The target is an SMI1/KNR4 family protein from Mucilaginibacter.

Target sequence: MHLIKSITDIINYLKNQLHETDITLYAGATDLEIYEFEISAGVKLPDDIRQFYQFTNGFMSDEDLFRIVPLNELIHSNSLYIAEFLIYSDLWELIINPAENNYYEITCTDKDQNKLVLTTSFFEFIQHFLIGGVFEKDGLYDWTNAIAAKNRK

Starting minibinder: SAPQKGFRARRLALVREAQKDPLFEERIPELAKDLAEAVREAQAAVGAAPDTEEMRDFMENLKAREKQLEGVRTLDELIAFLRQVVNFLK

Backbone model:
């Protein structure tokens, strides 16, 4: 994995290295699809997340059964679940602060059922999946367990 | 652990293969039986592993999952099962 510092770097990696992955990209979200999502959710998409969804309206990894979900599938009651693993057996929540339109958190539940903030940077979340998928070193669960261990101190 | 990695790989392969079938929901009871066999294979592997607290906990979870699979008939029940598996593999 080359140096990733932004959502633009993720987008460029996916444009140039997709053949090295098992990822299938969905077509980019239209302005209308983004507008309809924002109305339904009652929030404005953060700029970096909007940029990503304009490039691709989510993606699916065939071998890991992991998806960044399309905008029309994010809303579940009062929550936004931006990613899912194994047919919604695990979920990652996007929490957008309505008072700060570009501030958000990506959260999950750790192995002890505690809610945990993973990151405030969508590119970092995707980078961990690209590095180790769900289960491998530096992947999503390894990263989650490391954050949880630090927090228990 | 080797038993956990073996169980994870086999279960994911079974789910991926079943999802390609356009009649997937009609196949859920059959998939549950196949998953129960995978769970029993994992129980055998854990039984052959060194007796540690980690392995005893894993065996207890595998037995609970086998019992849970006896009742799985619907997509919602399958997802509930998969969530339990994910929670203990994390």
């Amino acid at each position: 994995m080359h140096l990733i510092k932004s959502i633009t770097d993720i987008i460029n990696y996916l444009k140039n290295q997709l053949h090295e992955t098992d990822i299938t990209l969905y077509a980019g979200a239209t302005d209308l699809e983004i507008y309809e999502f924002e109305i339904s959710a009652g929030v404005k998409l953060p700029d970096d997340i909007r940029q990503f969804y304009q490039f691709t309206n989510g993606f699916m990894s065939d071998e890991d059964l992991f998806r960044i979900v399309p905008l029309n599938e994010l809303i579940h009651s009062n929550s936004l679940y931006i990613a899912e693993f194994l047919i919604y057996s695990d979920l990652w929540e996007l929490i957008i602060n309505p008072a700060e339109n570009n501030y958000y958190e990506i959260t999950c539940t750790d192995k002890d059922q505690n809610k945990l903030v993973l990151t405030t940077s969508f590119f970092e979340f995707i980078q961990h999946f690209l590095i180790g998928g769900v289960f491998e070193k530096d992947g999503l669960y390894d990263w989650t367990n490391a954050i949880a261990a630090k927090n228990r101190k | 652990s080797a038993p956990q990695k073996g169980f994870r790989a086999r279960r994911l392969a079974l789910v991926r293969e079943a999802q390609k079938d356009p009649l997937f929901e009609e196949r859920i009871p059959e998939l549950a039986k196949d998953l129960a066999e995978a769970v029993r294979e994992a129980q055998a592997a854990v039984g052959a592993a060194p007796d540690t607290e980690e392995m005893r906990d894993f065996m207890e979870n595998l037995k609970a999952r086998e019992k849970q699979l006896e009742g799985v008939r619907t997509l919602d029940e399958l997802i509930a099962f998969l969530r339990q598996v994910v929670n203990f593999l994390k």

All structures and shifts in binding described here are computed from predicted interfaces, and none is measured.

## Candidate 1: R83N

R83N, in the binder's helix 4, ranks worse than its parent, the starting design. R83 hydrogen-bonds to the backbone of target Y88 and rests against target S89. Asparagine is probably too short to do the same, although the model cannot place this candidate reliably.

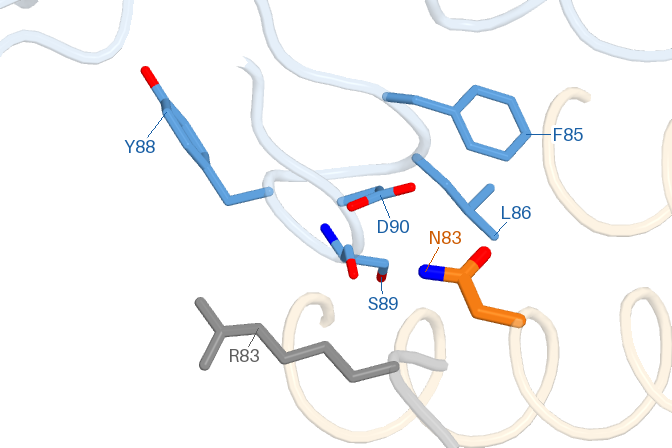
R83N overlaid on the parent's pose near target F85, L86, Y88, S89 and D90, with the old side chain in gray, the new one in orange and target residues in blue. Here and below, any dashes link polar atoms that lie close in one sampled model; the discussion ignores those that don't recur across predictions.

## Candidate 2: R8I

R8I, in helix 1, is expected to help greatly, and this candidate becomes the parent. R8 lies against target F135, whereas I8 makes no consistent contact in this prediction. A hydrophobic residue is a plausible neighbor for an aromatic ring, but the contacts do not explain the gain.

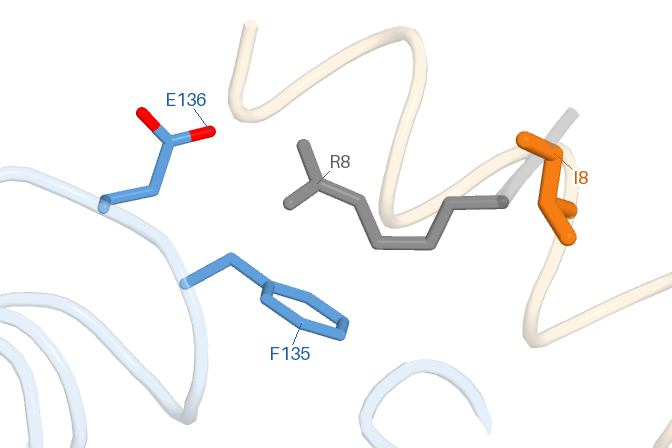
R8I beside target F135 and E136.

## Candidate 3: R16Q

The helix 1 change R16Q is predicted to be deleterious and is dropped. In the current parent, R16 forms a salt bridge with target E84 and leans on target I87, despite the nearby positive charge of target R67. Neutral glutamine touches target L65 instead, which apparently does not make up for the lost interactions.

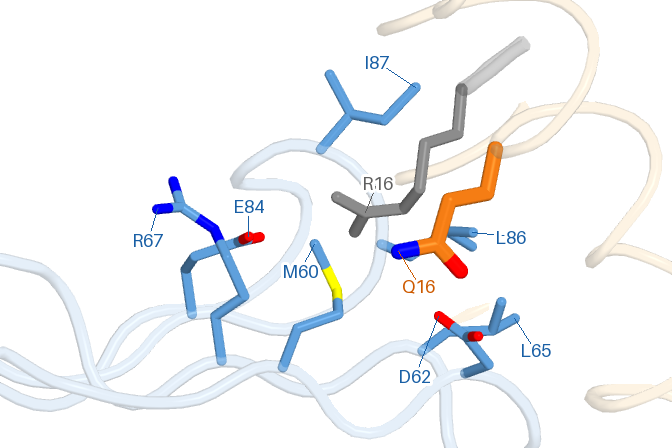
R16Q among target L65, R67, E84 and I87.

## Candidate 4: R16I

With R16I, the binder is less likely to bind, by the model, so arginine stays. Isoleucine preserves the contact with target I87 but cannot pair with target E84. This suggests that nonpolar contact supplies only part of what arginine offers here.

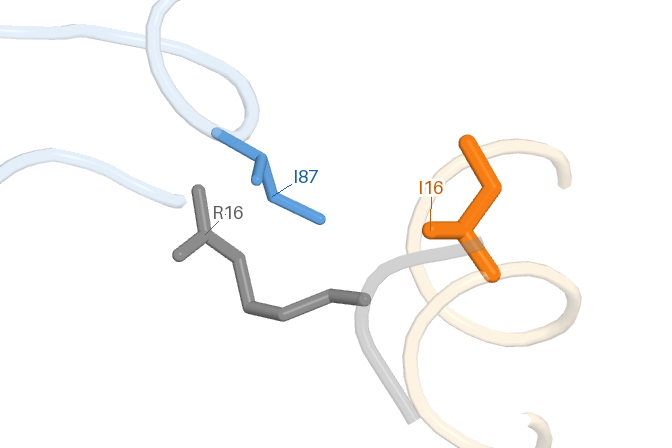
R16I next to target I87, with the parent overlaid on the candidate's pose.

## Candidate 5: K5F

K5F, early in helix 1, is expected to hurt and is not kept. Both lysine and phenylalanine lie against target F135, so pairing two aromatic rings brings no new partner. The contacts leave the decline unexplained.

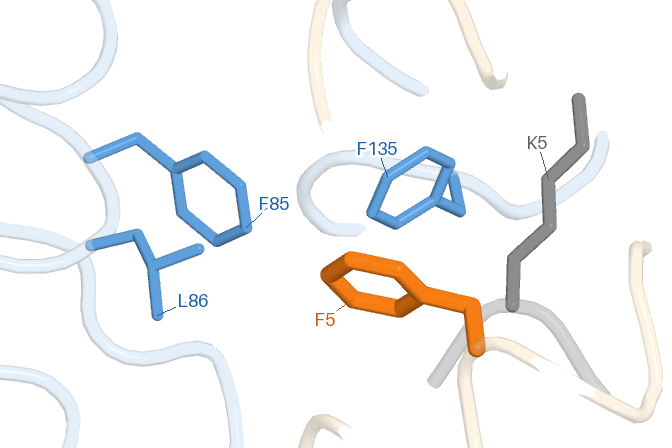
K5F near target F85, L86 and F135.

## Candidate 6: K90A

K90A, at the binder's C-terminus, ranks far worse, and the parent stands. K90 makes a salt bridge with target D90, hydrogen-bonds to the backbone of target T109 and lies along target K111 and Y141, while its own backbone bonds to target N145. Alanine has neither the reach nor the charged tip behind those side-chain interactions, which may be why the model finds no dependable binding arrangement.

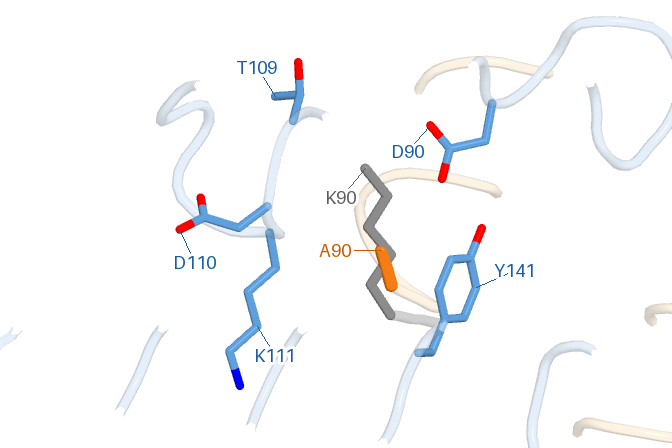
K90A overlaid on the parent's pose, with target D90, T109, K111 and Y141.

## Candidate 7: R16Y

The model ranks R16Y below the parent, and it is discarded. Tyrosine settles against target M60 and L65 and hydrogen-bonds to target D62, giving up arginine's contacts with target E84 and I87. Polar, aliphatic and aromatic replacements have now all fallen short, which points to a preference for a long, positive side chain near this acidic part of the target.

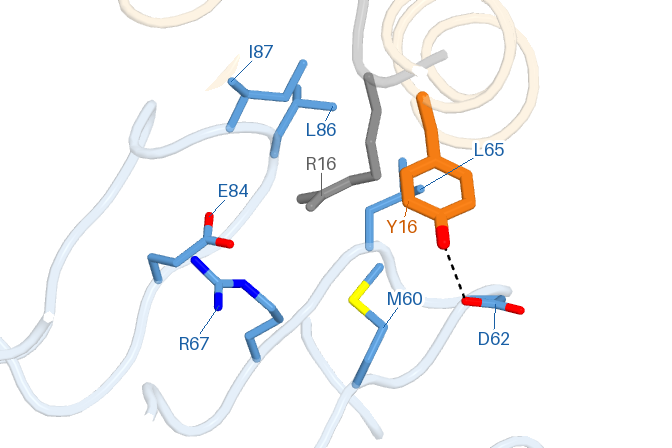
R16Y among target M60, D62, L65, E84 and I87.

## Candidate 8: L12Y

L12Y, in helix 1, is predicted to weaken binding, so leucine remains. L12 only grazes target L86 in the parent, whereas tyrosine reaches target F85, L86 and F135. Broader contact need not mean a better fit, and the larger ring or its polar hydroxyl may be awkward to accommodate in this hydrophobic patch.

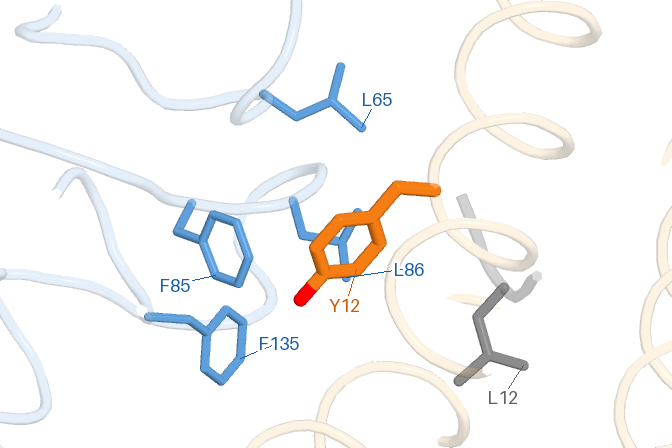
L12Y with target L65, F85, L86 and F135, the parent overlaid on the candidate's pose.

## Candidate 9: E77D

E77D, in helix 4, is predicted to be beneficial and joins R8I in the parent. The change shortens the side chain while keeping its charge, and neither residue consistently touches the target. Elsewhere, binder R11 comes to rest on target L86, so the benefit may arise indirectly from a shift in how the helices sit.

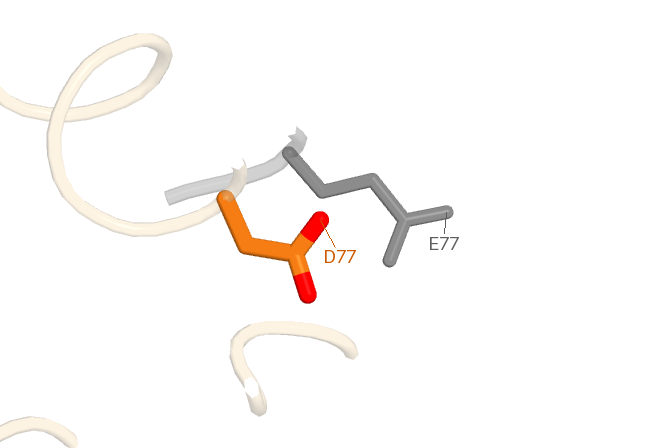
E77D, with no target residue close enough to be drawn.

## Candidate 10: I8R

The reversion I8R ranks worse and is not adopted. Isoleucine meets target F135 in this parent, and so does arginine. However, binder R11 loses target L86 and binder L89 loses target F135, suggesting that arginine unsettles the neighboring packing in this sequence.

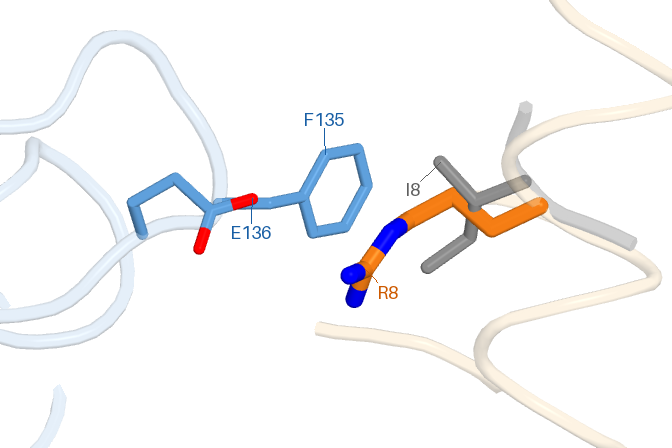
I8R beside target F135 and E136.

## Candidate 11: A48E

A48E, in helix 2, is expected to hurt, leaving the parent as it is. Neither residue has a stable contact with the target. Binder K5 gains a salt bridge to target E136 while binder R11 parts from target L86, so any effect seems indirect, with the new charge pair failing to compensate.

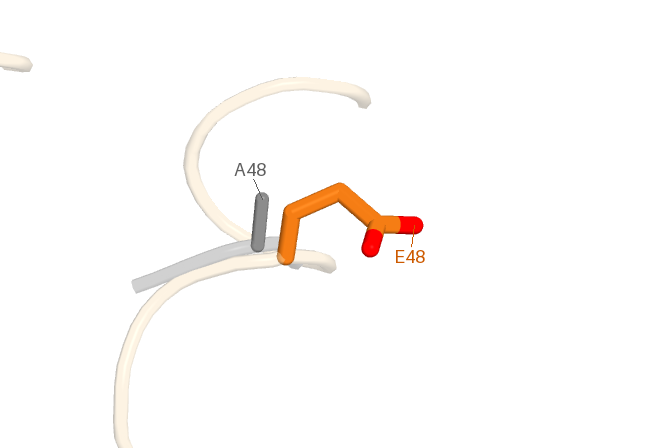
A48E, with no target residue within drawing distance.

## Candidate 12: R11L

R11L, in helix 1, ranks far better and is carried forward with R8I and E77D. Both side chains press against target L86, but leucine does so without bringing a charge to a hydrophobic surface, a likely reason for the gain. The improvement comes even though binder V86 loses its contact with target D90.

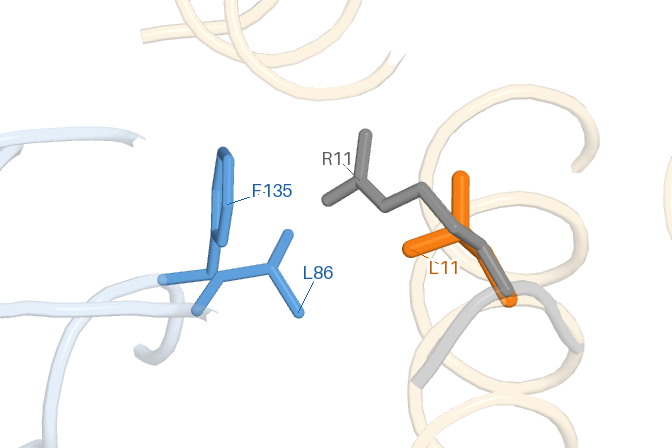
R11L near target L86 and F135.

## Candidate 13: I8K

I8K is predicted to be neutral, and the parent retains isoleucine. Lysine also lies against target F135, presumably through its aliphatic stem. Binder L11 and L12 lose target L86, while L12 gains target F135 and binder V86 regains target D90, exchanges that may roughly cancel.

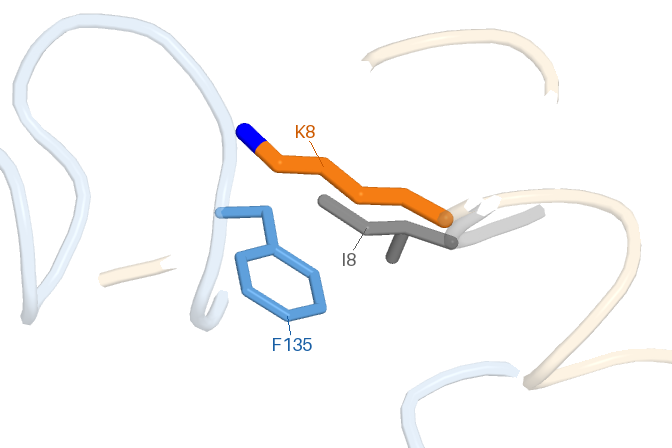
I8K next to target F135.

## Candidate 14: R83L

R83L, in helix 4, makes binding much less likely, by the model, and is rejected. Leucine cannot form arginine's hydrogen bond to the backbone of target Y88 and only brushes target S89. Binder L12 also loses target L86, although binder V86 gains target D90. Together with R83N, this suggests that the position needs both length and a hydrogen-bond donor.

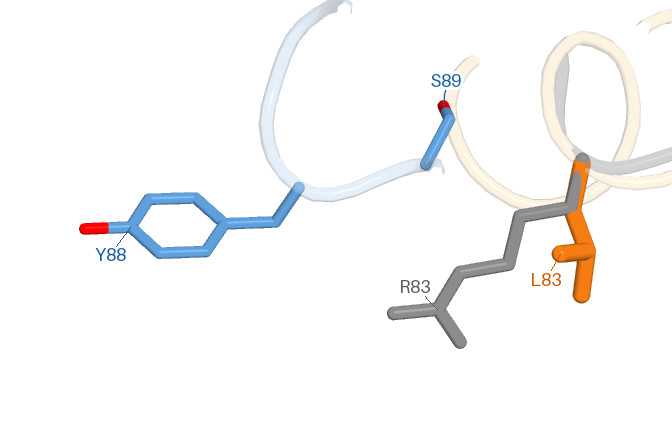
R83L beside target Y88 and S89.

## Candidate 15: L11P

The model predicts L11P to be deleterious, so leucine is kept. Proline gives up the contact with target L86, while binder V86 picks up target D90. Because proline lacks a backbone amide hydrogen, it may also distort helix 1.

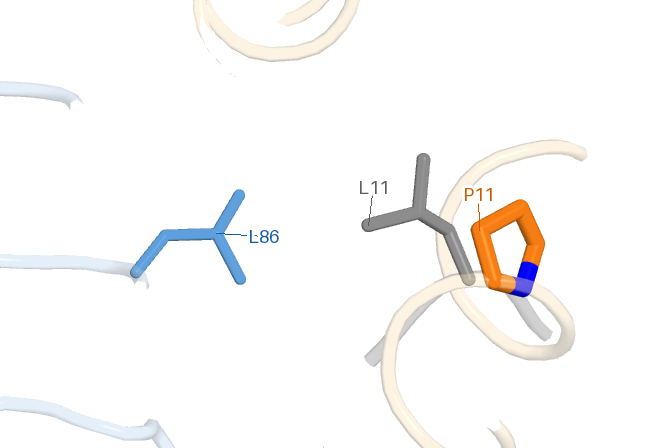
L11P near target L86.

## Candidate 16: I8R

I8R, now made in a parent carrying L11, ranks about the same and is not taken up. Arginine keeps the contact with target F135 and adds a salt bridge to target E136. Binder L11 loses target L86, and binder V86 gains target D90. The salt bridge may offset the lost packing, and the contrast with candidate 10 suggests that the cost of arginine depends on its neighbors.

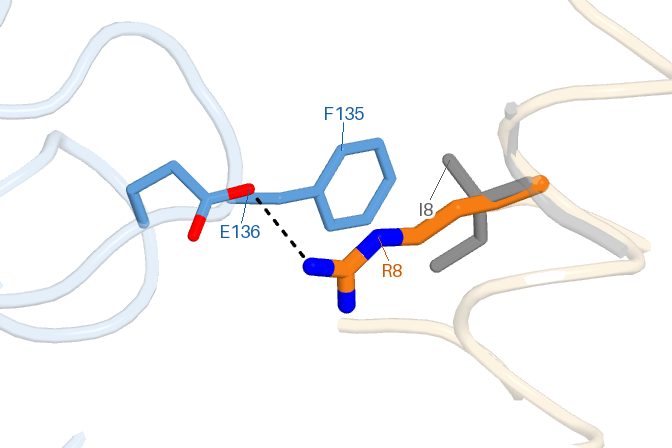
I8R with target F135 and E136.

## Candidate 17: K90M

K90M is expected to hurt severely, and lysine stays. In the parent, K90 pairs with target D90, hydrogen-bonds to target T109 and K111, and lies against target K111 and Y141. The methionine candidate cannot be positioned with confidence. Since methionine has similar length yet fares badly, as alanine does, the charged amino group is probably what matters.

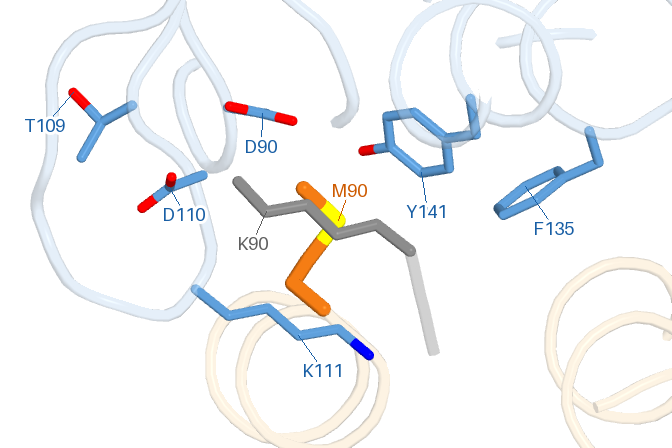
K90M among target D90, T109, K111 and Y141.

## The resulting design

The best design is candidate 12, which carries R8I, R11L and E77D. It ranks far above the start, and its interface is predicted with confidence.

Final sequence: SAPQKGFIARLLALVREAQKDPLFEERIPELAKDLAEAVREAQAAVGAAPDTEEMRDFMENLKAREKQLEGVRTLDDLIAFLRQVVNFLK

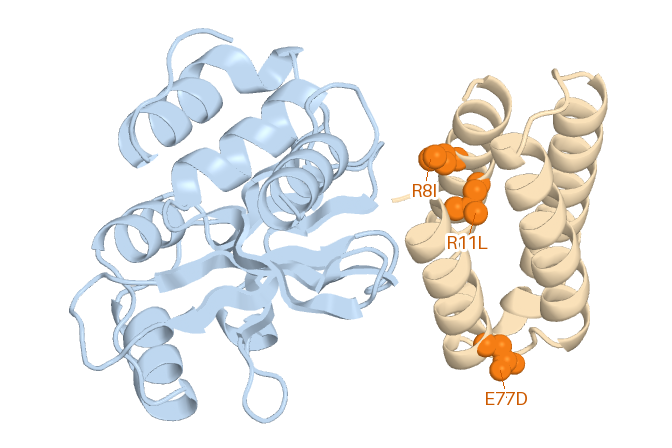
The final complex, with the target in pale blue, the binder in pale orange and the side chains that differ from the start as orange spheres.

The predictions favor an aliphatic face on binder helix 1, where I8, L11, L12 and V15 cover target L65, F85, L86, I87 and F135. Leucine is the best of the residues tried at positions 11 and 12. Position 8 prefers isoleucine to arginine alongside R11, but tolerates lysine or arginine once L11 is present. Binder Q19, F24, I79, L82, V86 and L89 extend the packing, and binder N87 hydrogen-bonds to target Q113, though none of these is tested by a change.

Around this core, the model favors three long, positive binder side chains. R83 reaches the backbone of target Y88, and K90 engages target D90 and T109. R16 pairs with target E84 in an earlier parent but bonds to the backbone of target D62 and E63 in the final complex, so its exact partners are less certain. The predictions argue against uncharged replacements at these three positions, against proline at position 11 or glutamate at 48, and against the aromatic residues tried at 5 and 12, even where a larger side chain touches more of the target.